Nanobody design against a DUF2513 domain-containing protein

A leucine near the end of a helix, flanked by acidic residues, marks this site on the DUF2513 domain-containing protein from Microcystis aeruginosa. The site continued across neighboring helices and strands. All structures and outcomes here came from computer prediction, and real binding may differ.

Target sequence: MRRNIDLIRLILLDLEKEIEVDLSSYSDNEVNYHKALLIEAGLLDGNVHYPSTHKTDIPDLVIINRITWEGHEFLDKARSDTVWNKAKSLVKEKGLSLSMDIVKISLGEAVKILFHSFV

Starting nanobody: QVQLQESGGGLVQPGGSLRLSCSASGSDLIIYGGGWYRQALGKQRELVANIQKNGSTYYIDSVKGRFTISRDNAKNMVYLQMNSLKPEDTAVYFCNANAYILSGGGPLGNYWGQGTQVTVSS

Modelled complex:
């Protein structure tokens, strides 16, 4: 399954309950896969369950306990549409592969670029 | 301290039914998703069933077709209907939920109830 960075952000926003987020256009498999990625990346704390009947990287259940410290730090940058859209633009302009490390770097760069307008 | 409240446990004969309820009523918790775990004497706690925000359900194989998890968003309740009960279902049943504290503006948390005993014996 391909990683969808917008879905990663939407899952975190939904769990934070800051804005209303509609995930109904995403399948349970997509949501569970991305929740498991967020746990693997250390942004969520939770439990991942996989089917016992076959090997797969798609969970059949993910239980979220909380958003971690790193998850909140990610959201502090990613919550802003301005910052988020700038970060995505930087990834696209440089032709970079989407990974959590690249997304984190791009968020940091977007914040630096935007905050220079205040100096 | 915020806790969930279970009810509906008891003693029942094999083949009988019970309905467990899990409530956050009387607290500021708003249940986002919930589940039931059970712990038999001398055993580790195991997941039994889960219901997600969107209504999707999950069951372990040993209860599939006999147990039904449901929720009532208006009442802020989660239920477990247990039919065709067997002696091996005897355990303390715990409600677990992801929830928010509405009035405090607190983040998503994971909360447990105190547990309710279910005993299936002739």
């Amino acid at each position: 399954m391909r990683r969808n960075i917008d879905l990663i952000r939407l899952i975190l926003l939904d769990l934070e309950k800051e804005i209303e987020v509609d995930l109904s256009s995403y399948s349970d498999n997509e949501v569970n896969y991305h929740k498991a990625l967020l746990i693997e990346a250390g942004l969520l704390d939770g439990n991942v369950h996989y089917p016992s009947t076959h090997k797969t990287d798609i969970p059949d259940l993910v239980i979220i306990n909380r958003i971690t410290w790193e998850g909140h730090e990610f959201l502090d940058k990613a919550r802003s549409d301005t910052v988020w859209n700038k970060a995505k633009s930087l990834v696209k302009e440089k032709g970079l592969s989407l990974s959590m490390d690249i997304v984190k770097i791009s968020l940091g760069e977007a914040v630096k670029i935007l905050f220079h307008s205040f100096v | 301290q915020v806790q969930l409240q279970e009810s509906g446990g008891g003693l029942v004969q094999p083949g009988g039914s019970l309905r467990l309820s899990c409530s956050a009523s009387g607290s500021d918790l708003i249940i986002y998703g919930g589940g039931w775990y059970r712990q038999a004497l001398g055993k580790q706690r195991e997941l039994v069933a889960n219901i997600q925000k969107n209504g999707s359900t999950y069951y372990i194989d040993s209860v599939k077709g006999r147990f039904t998890i449901s929720r009532d968003n208006a009442k802020n309740m989660v239920y477990l209907q247990m039919n065709s009960l067997k002696p091996e279902d005897t355990a303390v049943y715990f409600c677990n939920a992801n929830a928010y504290i509405l009035s405090g503006g607190g983040p998503l948390g994971n909360y447990w109830g105190q547990g309710t005993q279910v005993t299936v014996s002739s």

Numbering is sequential along each chain and follows no antibody scheme. In the starting model, the binder's CDR3 reached that leucine, Leu15, and the target's Ile64 and Asn65. CDR1 met the target's Asp14, and CDR2 its Asp14, Asp28, Asp60 and Leu61. Each design was made from the parent sequence, the best so far, and its mutations were carried forward only if it outperformed that parent.

Design 1. Phenylalanine was put in place of Tyr32, a CDR1 residue hydrogen bonded to the target's Asp14. Predicted binding was greatly reduced. The binder could no longer be placed reliably. Phenylalanine keeps the ring but lacks the hydroxyl, which suggested that this polar tip helped anchor the loop.

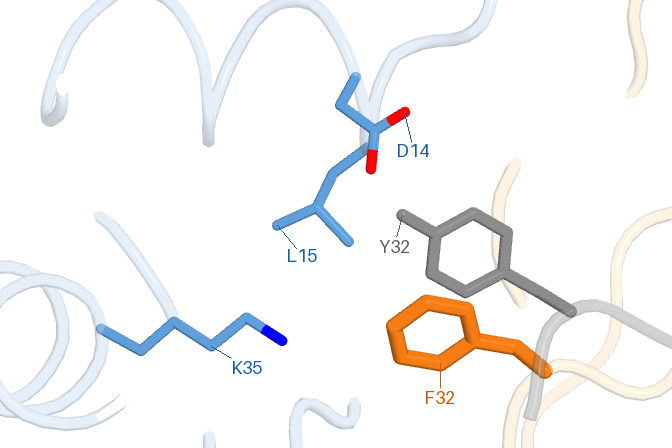
Phenylalanine in place of Tyr32 near the target's Asp14, Leu15 and Lys35, with the old side chain gray, the new one orange and target residues blue. Dashes in these pictures mark polar contacts in a single prediction; the text counts only contacts that most of the models share.

Design 2. CDR2 received aspartate in place of Ser56 and isoleucine in place of Tyr58. The serine had hydrogen bonded to the target's Asp28, and the tyrosine had rested against its Asp60 and Leu61. The pair was computed to be highly unfavorable, leaving the binding mode uncertain. Repulsion from Asp28 and loss of the broad ring were both plausible causes.

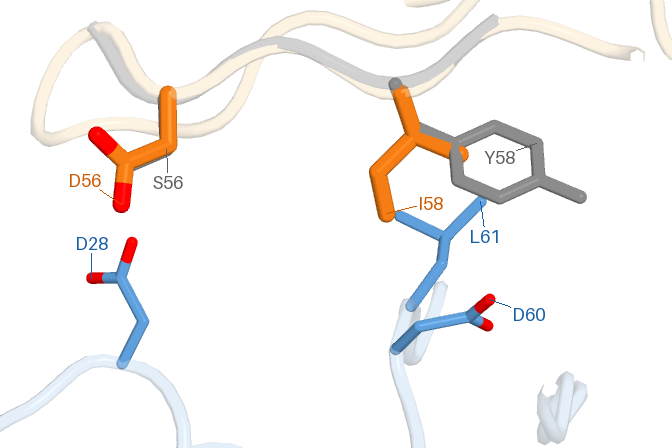
Aspartate in place of Ser56 and isoleucine in place of Tyr58, overlaid on the parent's pose, with the target's Asp28, Asp60 and Leu61.

Design 3. Isoleucine in place of Tyr58 was combined with phenylalanine in place of Leu108 in CDR3. The old residues had touched the target's Asp60 and Leu61, and its Leu15, respectively. This was predicted to weaken binding severely, and no dependable complex emerged. Both replacements were hydrophobic, so shape or the lost hydroxyl may have mattered, though neither mutation was tested alone.

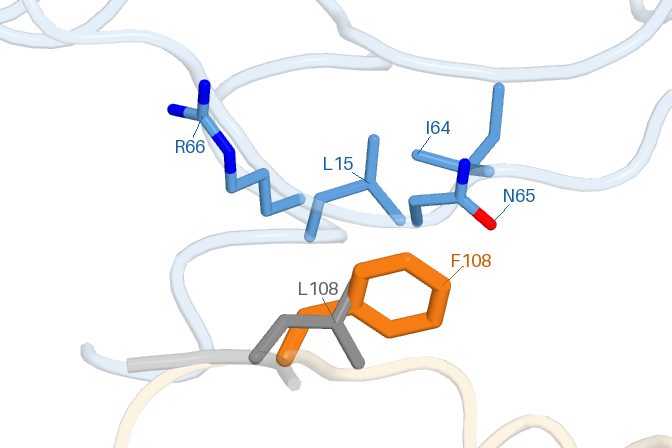
Phenylalanine in place of Leu108, with the target's Leu15, Ile64, Asn65 and Arg66.

Design 4. This design had asparagine in place of Tyr32, the partner of the target's Asp14, and histidine in place of Leu108, which lay against the target's Leu15. Predicted binding was sharply reduced, with no trustworthy pose. Asparagine may have been too short to match tyrosine's reach, and histidine too polar for a leucine contact.

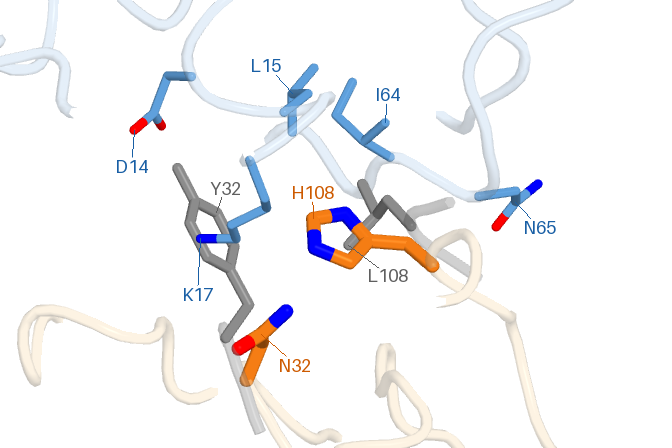
Asparagine in place of Tyr32 and histidine in place of Leu108, with the target's Asp14, Leu15, Lys17, Ile64 and Asn65.

Design 5. Valine was tried in place of Tyr100 in CDR3. The tyrosine had hydrogen bonded to the backbone of the target's Asp14 and Leu15 and lain against Leu15 and Lys17. The mutation was computed to be unfavorable. Valine retained only the Lys17 contact, probably because it was too short to cover the helix end and had no side-chain donor.

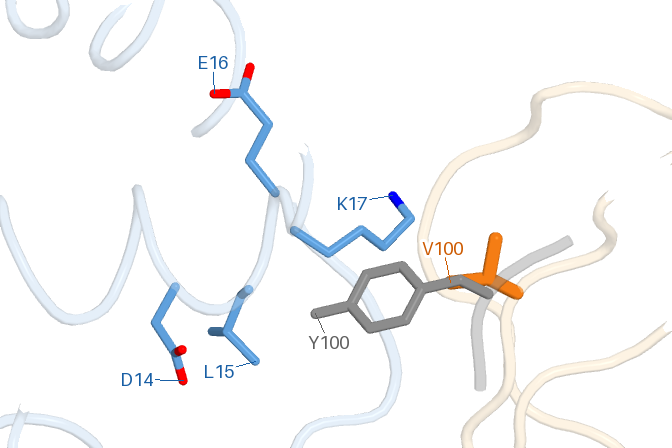
Valine in place of Tyr100, with the target's Asp14, Leu15, Glu16 and Lys17.

Design 6. Tyrosine went in place of Gln52, a CDR2 residue that only grazed the target's Asn32, Leu61 and Val62. The mutation was predicted to weaken binding greatly. The binder's position became uncertain, perhaps because a rigid ring did not fit where the flexible glutamine had.

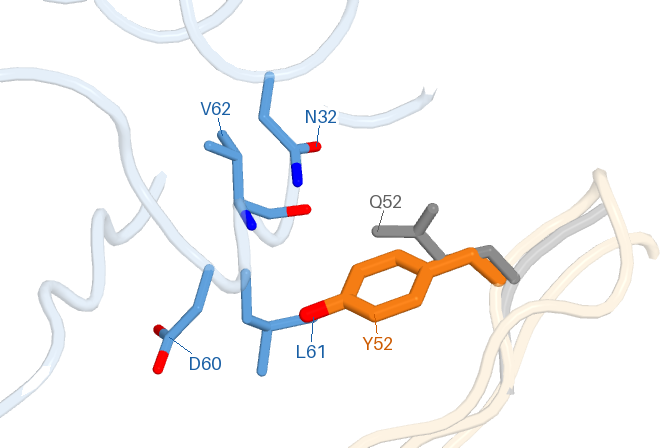
Tyrosine in place of Gln52, overlaid on the parent's pose, with the target's Asn32, Asp60, Leu61 and Val62.

Design 7. Glutamine was put in place of Tyr100, which bonded to the target backbone at Asp14 and Leu15 and covered Leu15 and Lys17. Predicted binding was much reduced, and the model gave no credible arrangement. Glutamine can donate hydrogen bonds, so that ability alone was apparently insufficient without a broad nonpolar surface.

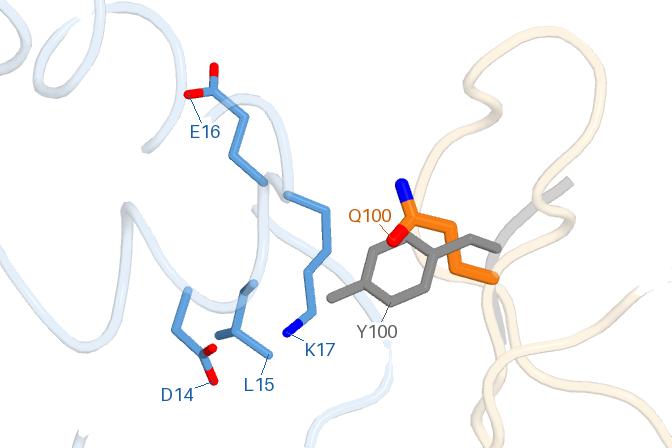
Glutamine in place of Tyr100, with the target's Asp14, Leu15, Glu16 and Lys17.

Design 8. CDR3 received serine in place of Asn110, which had touched the target's Asn65 and shared a backbone-to-backbone hydrogen bond with it. Predicted binding was improved, and this became the parent sequence. Serine kept the contact without that bond, and the binder's Asn98 lost its bond to the target's Ile64 backbone, but the binder's Leu108 gained contact with Ile64 and Asn65. The smaller side chain may have let the loop settle more snugly along the strand.

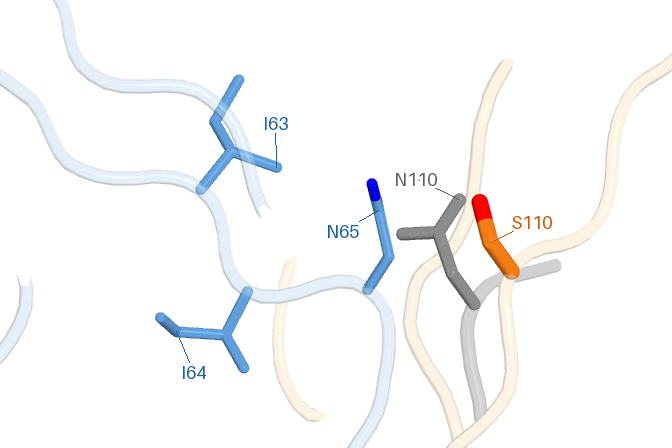
Serine in place of Asn110, with the target's Ile63, Ile64 and Asn65.

Design 9. Aspartate in place of Asn54 in CDR2 was paired with arginine in place of Leu108. In this parent, Asn54 only brushed the target's Asp28, while Leu108 lay along its Ile64, Asn65 and Arg66. The combination was computed to be very unfavorable and could not be positioned with confidence. Each mutation put a charge near a like charge on the target, so repulsion from Asp28 or Arg66 was possible.

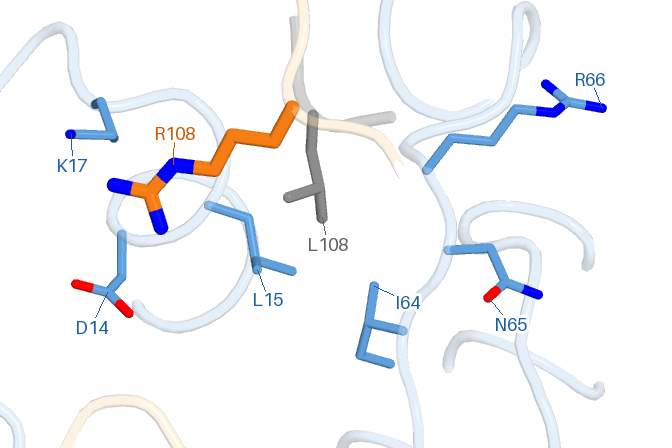
Arginine in place of Leu108, overlaid on the parent's pose, with the target's Asp14, Leu15, Lys17, Ile64, Asn65 and Arg66.

Design 10. CDR2 took tyrosine in place of Asn50, which touched the target's Leu61, and proline in place of Tyr58, which touched its His49, Asp60 and Leu61. Together they were predicted to weaken binding drastically. No reliable pose remained. The added ring may have crowded Leu61, or proline may have distorted the binder's strand while removing an aromatic contact.

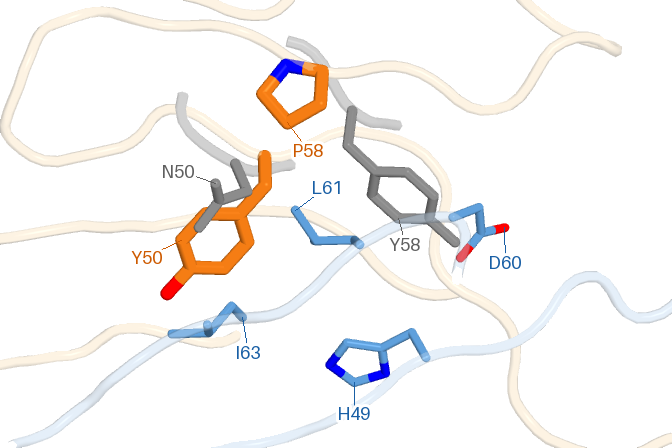
Tyrosine in place of Asn50 and proline in place of Tyr58, with the target's His49, Asp60, Leu61 and Ile63.

Design 11. Phenylalanine was tried in place of Ile30, a CDR1 residue in marginal contact with the target's Lys17. Predicted binding was heavily reduced, and the complex was poorly defined. So faint an original contact did not explain the result.

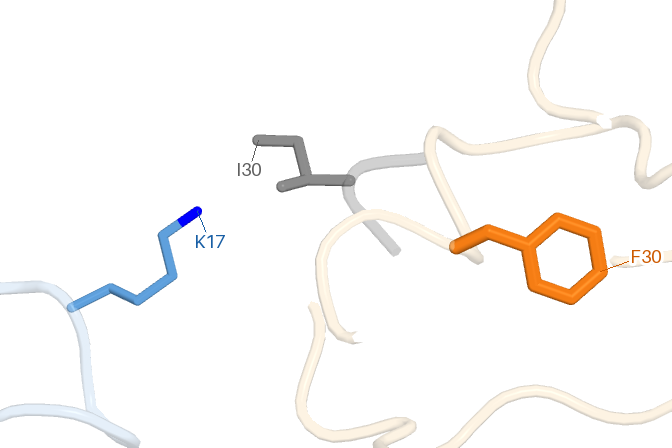
Phenylalanine in place of Ile30, overlaid on the parent's pose, with the target's Lys17.

Design 12. The mutations were asparagine in place of Lys53 in CDR2 and glutamate in place of Leu108. The lysine just reached the target's Asp14 in this parent, and the leucine rested on its Ile64, Asn65 and Arg66. This pair was computed to be strongly unfavorable, with no convincing placement. Any attraction between glutamate and Arg66 apparently failed to offset losing the nonpolar leucine, the positive charge near Asp14, or both.

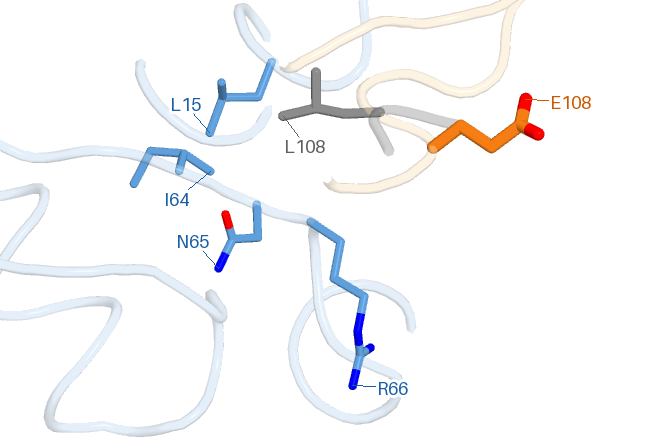
Glutamate in place of Leu108, with the target's Leu15, Ile64, Asn65 and Arg66.

Design 13. Glycine was put in place of Tyr100, which here bonded to the target's Leu15 backbone and lay over Leu15 and Lys17. This was predicted to weaken binding considerably. Glycine made no lasting contact, although the binder's Tyr32 now touched Lys17. That shift seemed a poor substitute for a ring covering the helix end.

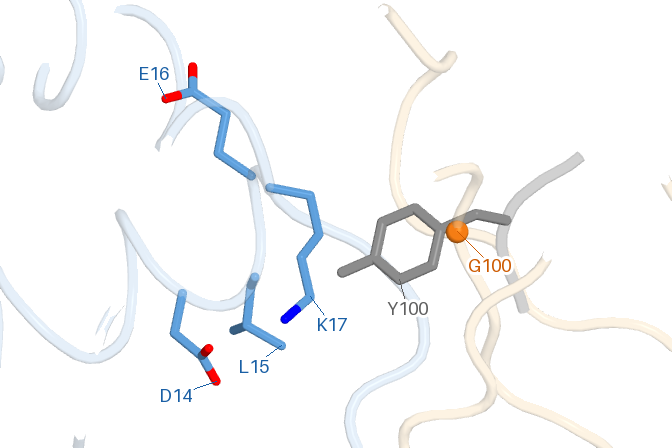
Glycine in place of Tyr100, with the target's Asp14, Leu15, Glu16 and Lys17.

Design 14. Valine in place of Tyr32 accompanied phenylalanine in place of Tyr100. In this parent, Tyr32 touched the target's Leu15 and hydrogen bonded to its Lys35, while Tyr100 bonded to the Leu15 backbone and covered Leu15 and Lys17. Predicted binding was reduced. Valine had no persistent partner, and phenylalanine kept the packing but lost the hydrogen bond. Either loss could have been responsible.

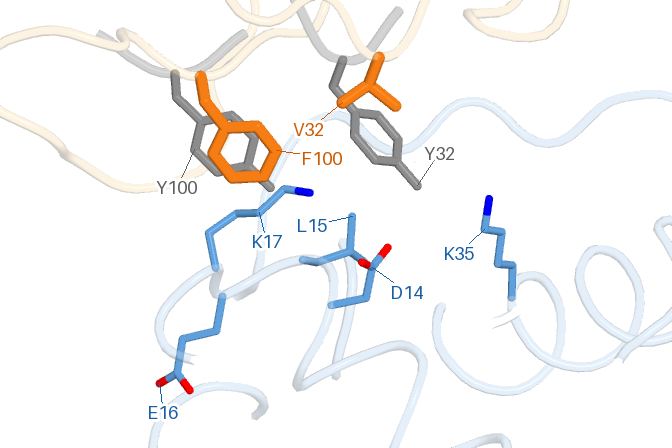
Valine in place of Tyr32 and phenylalanine in place of Tyr100, with the target's Asp14, Leu15, Glu16, Lys17 and Lys35.

Design 15. CDR3 received lysine in place of Gly104, which had no regular target contact, and aspartate in place of Gly109, which skimmed the target's Asn65. The pair was computed to be favorable, and both entered the parent sequence. Asp109 formed a salt bridge with the target's Arg66, and the binder's Asn98 regained its bond to the Ile64 backbone. Lys104 found no stable partner. The salt bridge was the likelier explanation, though the mutations were not separated here.

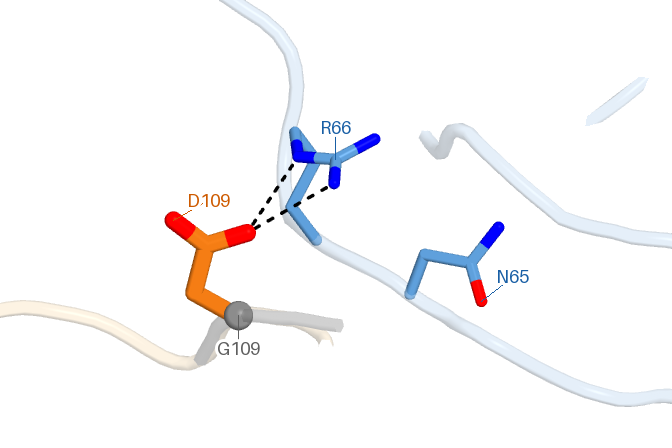
Aspartate in place of Gly109, with the target's Asn65 and Arg66.

Design 16. This design had glycine in place of Asp109, the salt-bridge partner of the target's Arg66, and asparagine in place of Ser110, which touched the target's Asn65. Predicted binding was greatly reduced. The bridge vanished and glycine only grazed Asn65, while Asn110 kept its contact there. The binder's Leu108 also lost Asn65 and Arg66, and its Tyr100 lost packing against Leu15. Asp109 and Ser110 together appeared to seat the wider loop, which Lys104 alone could not do.

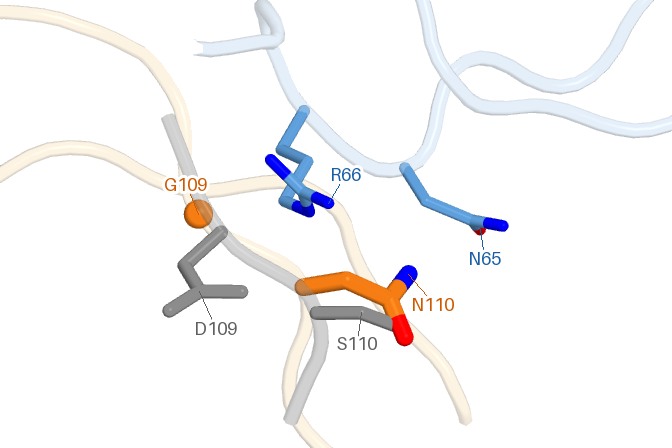
Glycine in place of Asp109 and asparagine in place of Ser110, with the target's Asn65 and Arg66.

Design 17. Serine in place of Gly33 in CDR1 was combined with tryptophan in place of Tyr100. The glycine had no consistent target contact, while the tyrosine bonded to the target's Leu15 backbone and covered Leu15 and Lys17. The mutations were predicted to strengthen binding, and both joined the parent sequence. Tryptophan preserved those interactions, offering a larger ring and an NH donor. Ser33 made no lasting contact but may have stiffened CDR1, so neither mutation could take sole credit.

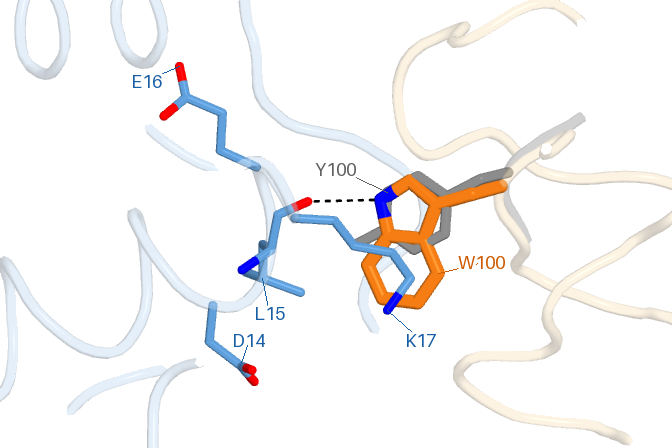
Tryptophan in place of Tyr100, with the target's Asp14, Leu15, Glu16 and Lys17.

Design 18. Methionine was tried in place of Tyr32, which touched the target's Leu15 and hydrogen bonded to its Lys35. The mutation was computed to be unfavorable. Methionine lay against the target's Lys17 instead, and the binder's Ile30 lost that contact. The binder's Lys53 gave up a salt bridge with Asp14 and approached the like-charged Lys17, its Asn54 lost a bond to Asp28, and its Asn50 gained contact with Ile63. Tyrosine's ring and hydroxyl probably helped align both CDR1 and CDR2.

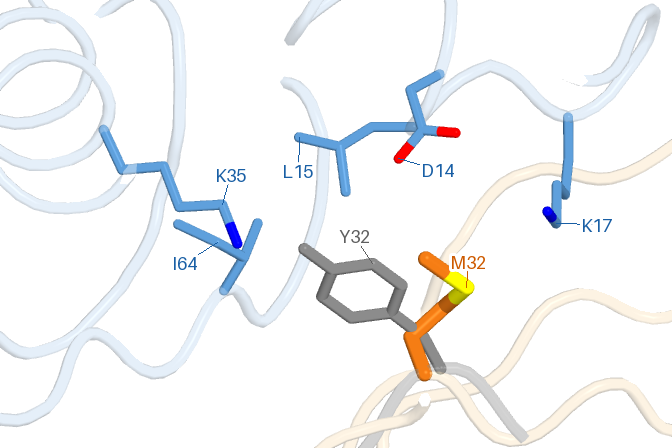
Methionine in place of Tyr32, with the target's Asp14, Leu15, Lys17, Lys35 and Ile64.

Design 17 was the best overall, carrying Ser33, Trp100, Lys104, Asp109 and Ser110. Its predicted binding was greatly improved over the start, and its interface was modelled with confidence.

Final nanobody: QVQLQESGGGLVQPGGSLRLSCSASGSDLIIYSGGWYRQALGKQRELVANIQKNGSTYYIDSVKGRFTISRDNAKNMVYLQMNSLKPEDTAVYFCNANAWILSKGGPLDSYWGQGTQVTVSS

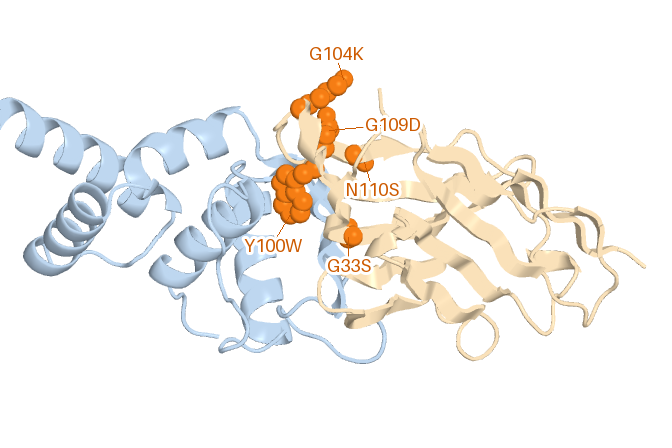
The final complex, with the target pale blue, the binder pale orange and side chains that differ from the start as orange spheres.

At the target's Leu15 and Lys17, the predictions favored a large aromatic at binder position 100 able to hydrogen bond to the backbone, either tyrosine or, alongside Ser33, tryptophan. They also favored tyrosine at binder position 32, touching Leu15 and bonding to Lys35. Along the target's Ile64 to Arg66, the preferred CDR3 had nonpolar Leu108, acidic Asp109 facing the arginine and small Ser110, with Asn98 supplying hydrogen bonds.

In the preferred CDR2, Lys53 paired with the target's Asp14, neutral Asn54 and Ser56 bonded to Asp28, and Asn50 and Tyr58 lay against Leu61. Framework Leu47 added contact with the target's Ile63.

The predictions argued against replacing the binder's Tyr32, using valine, glutamine or glycine at position 100, and adding rings at positions 30 or 52. Acids facing the target's Asp28 and replacements of the binder's Asn50, Lys53, Tyr58 or Leu108 also looked unpromising, with less certainty because they were tried only in pairs.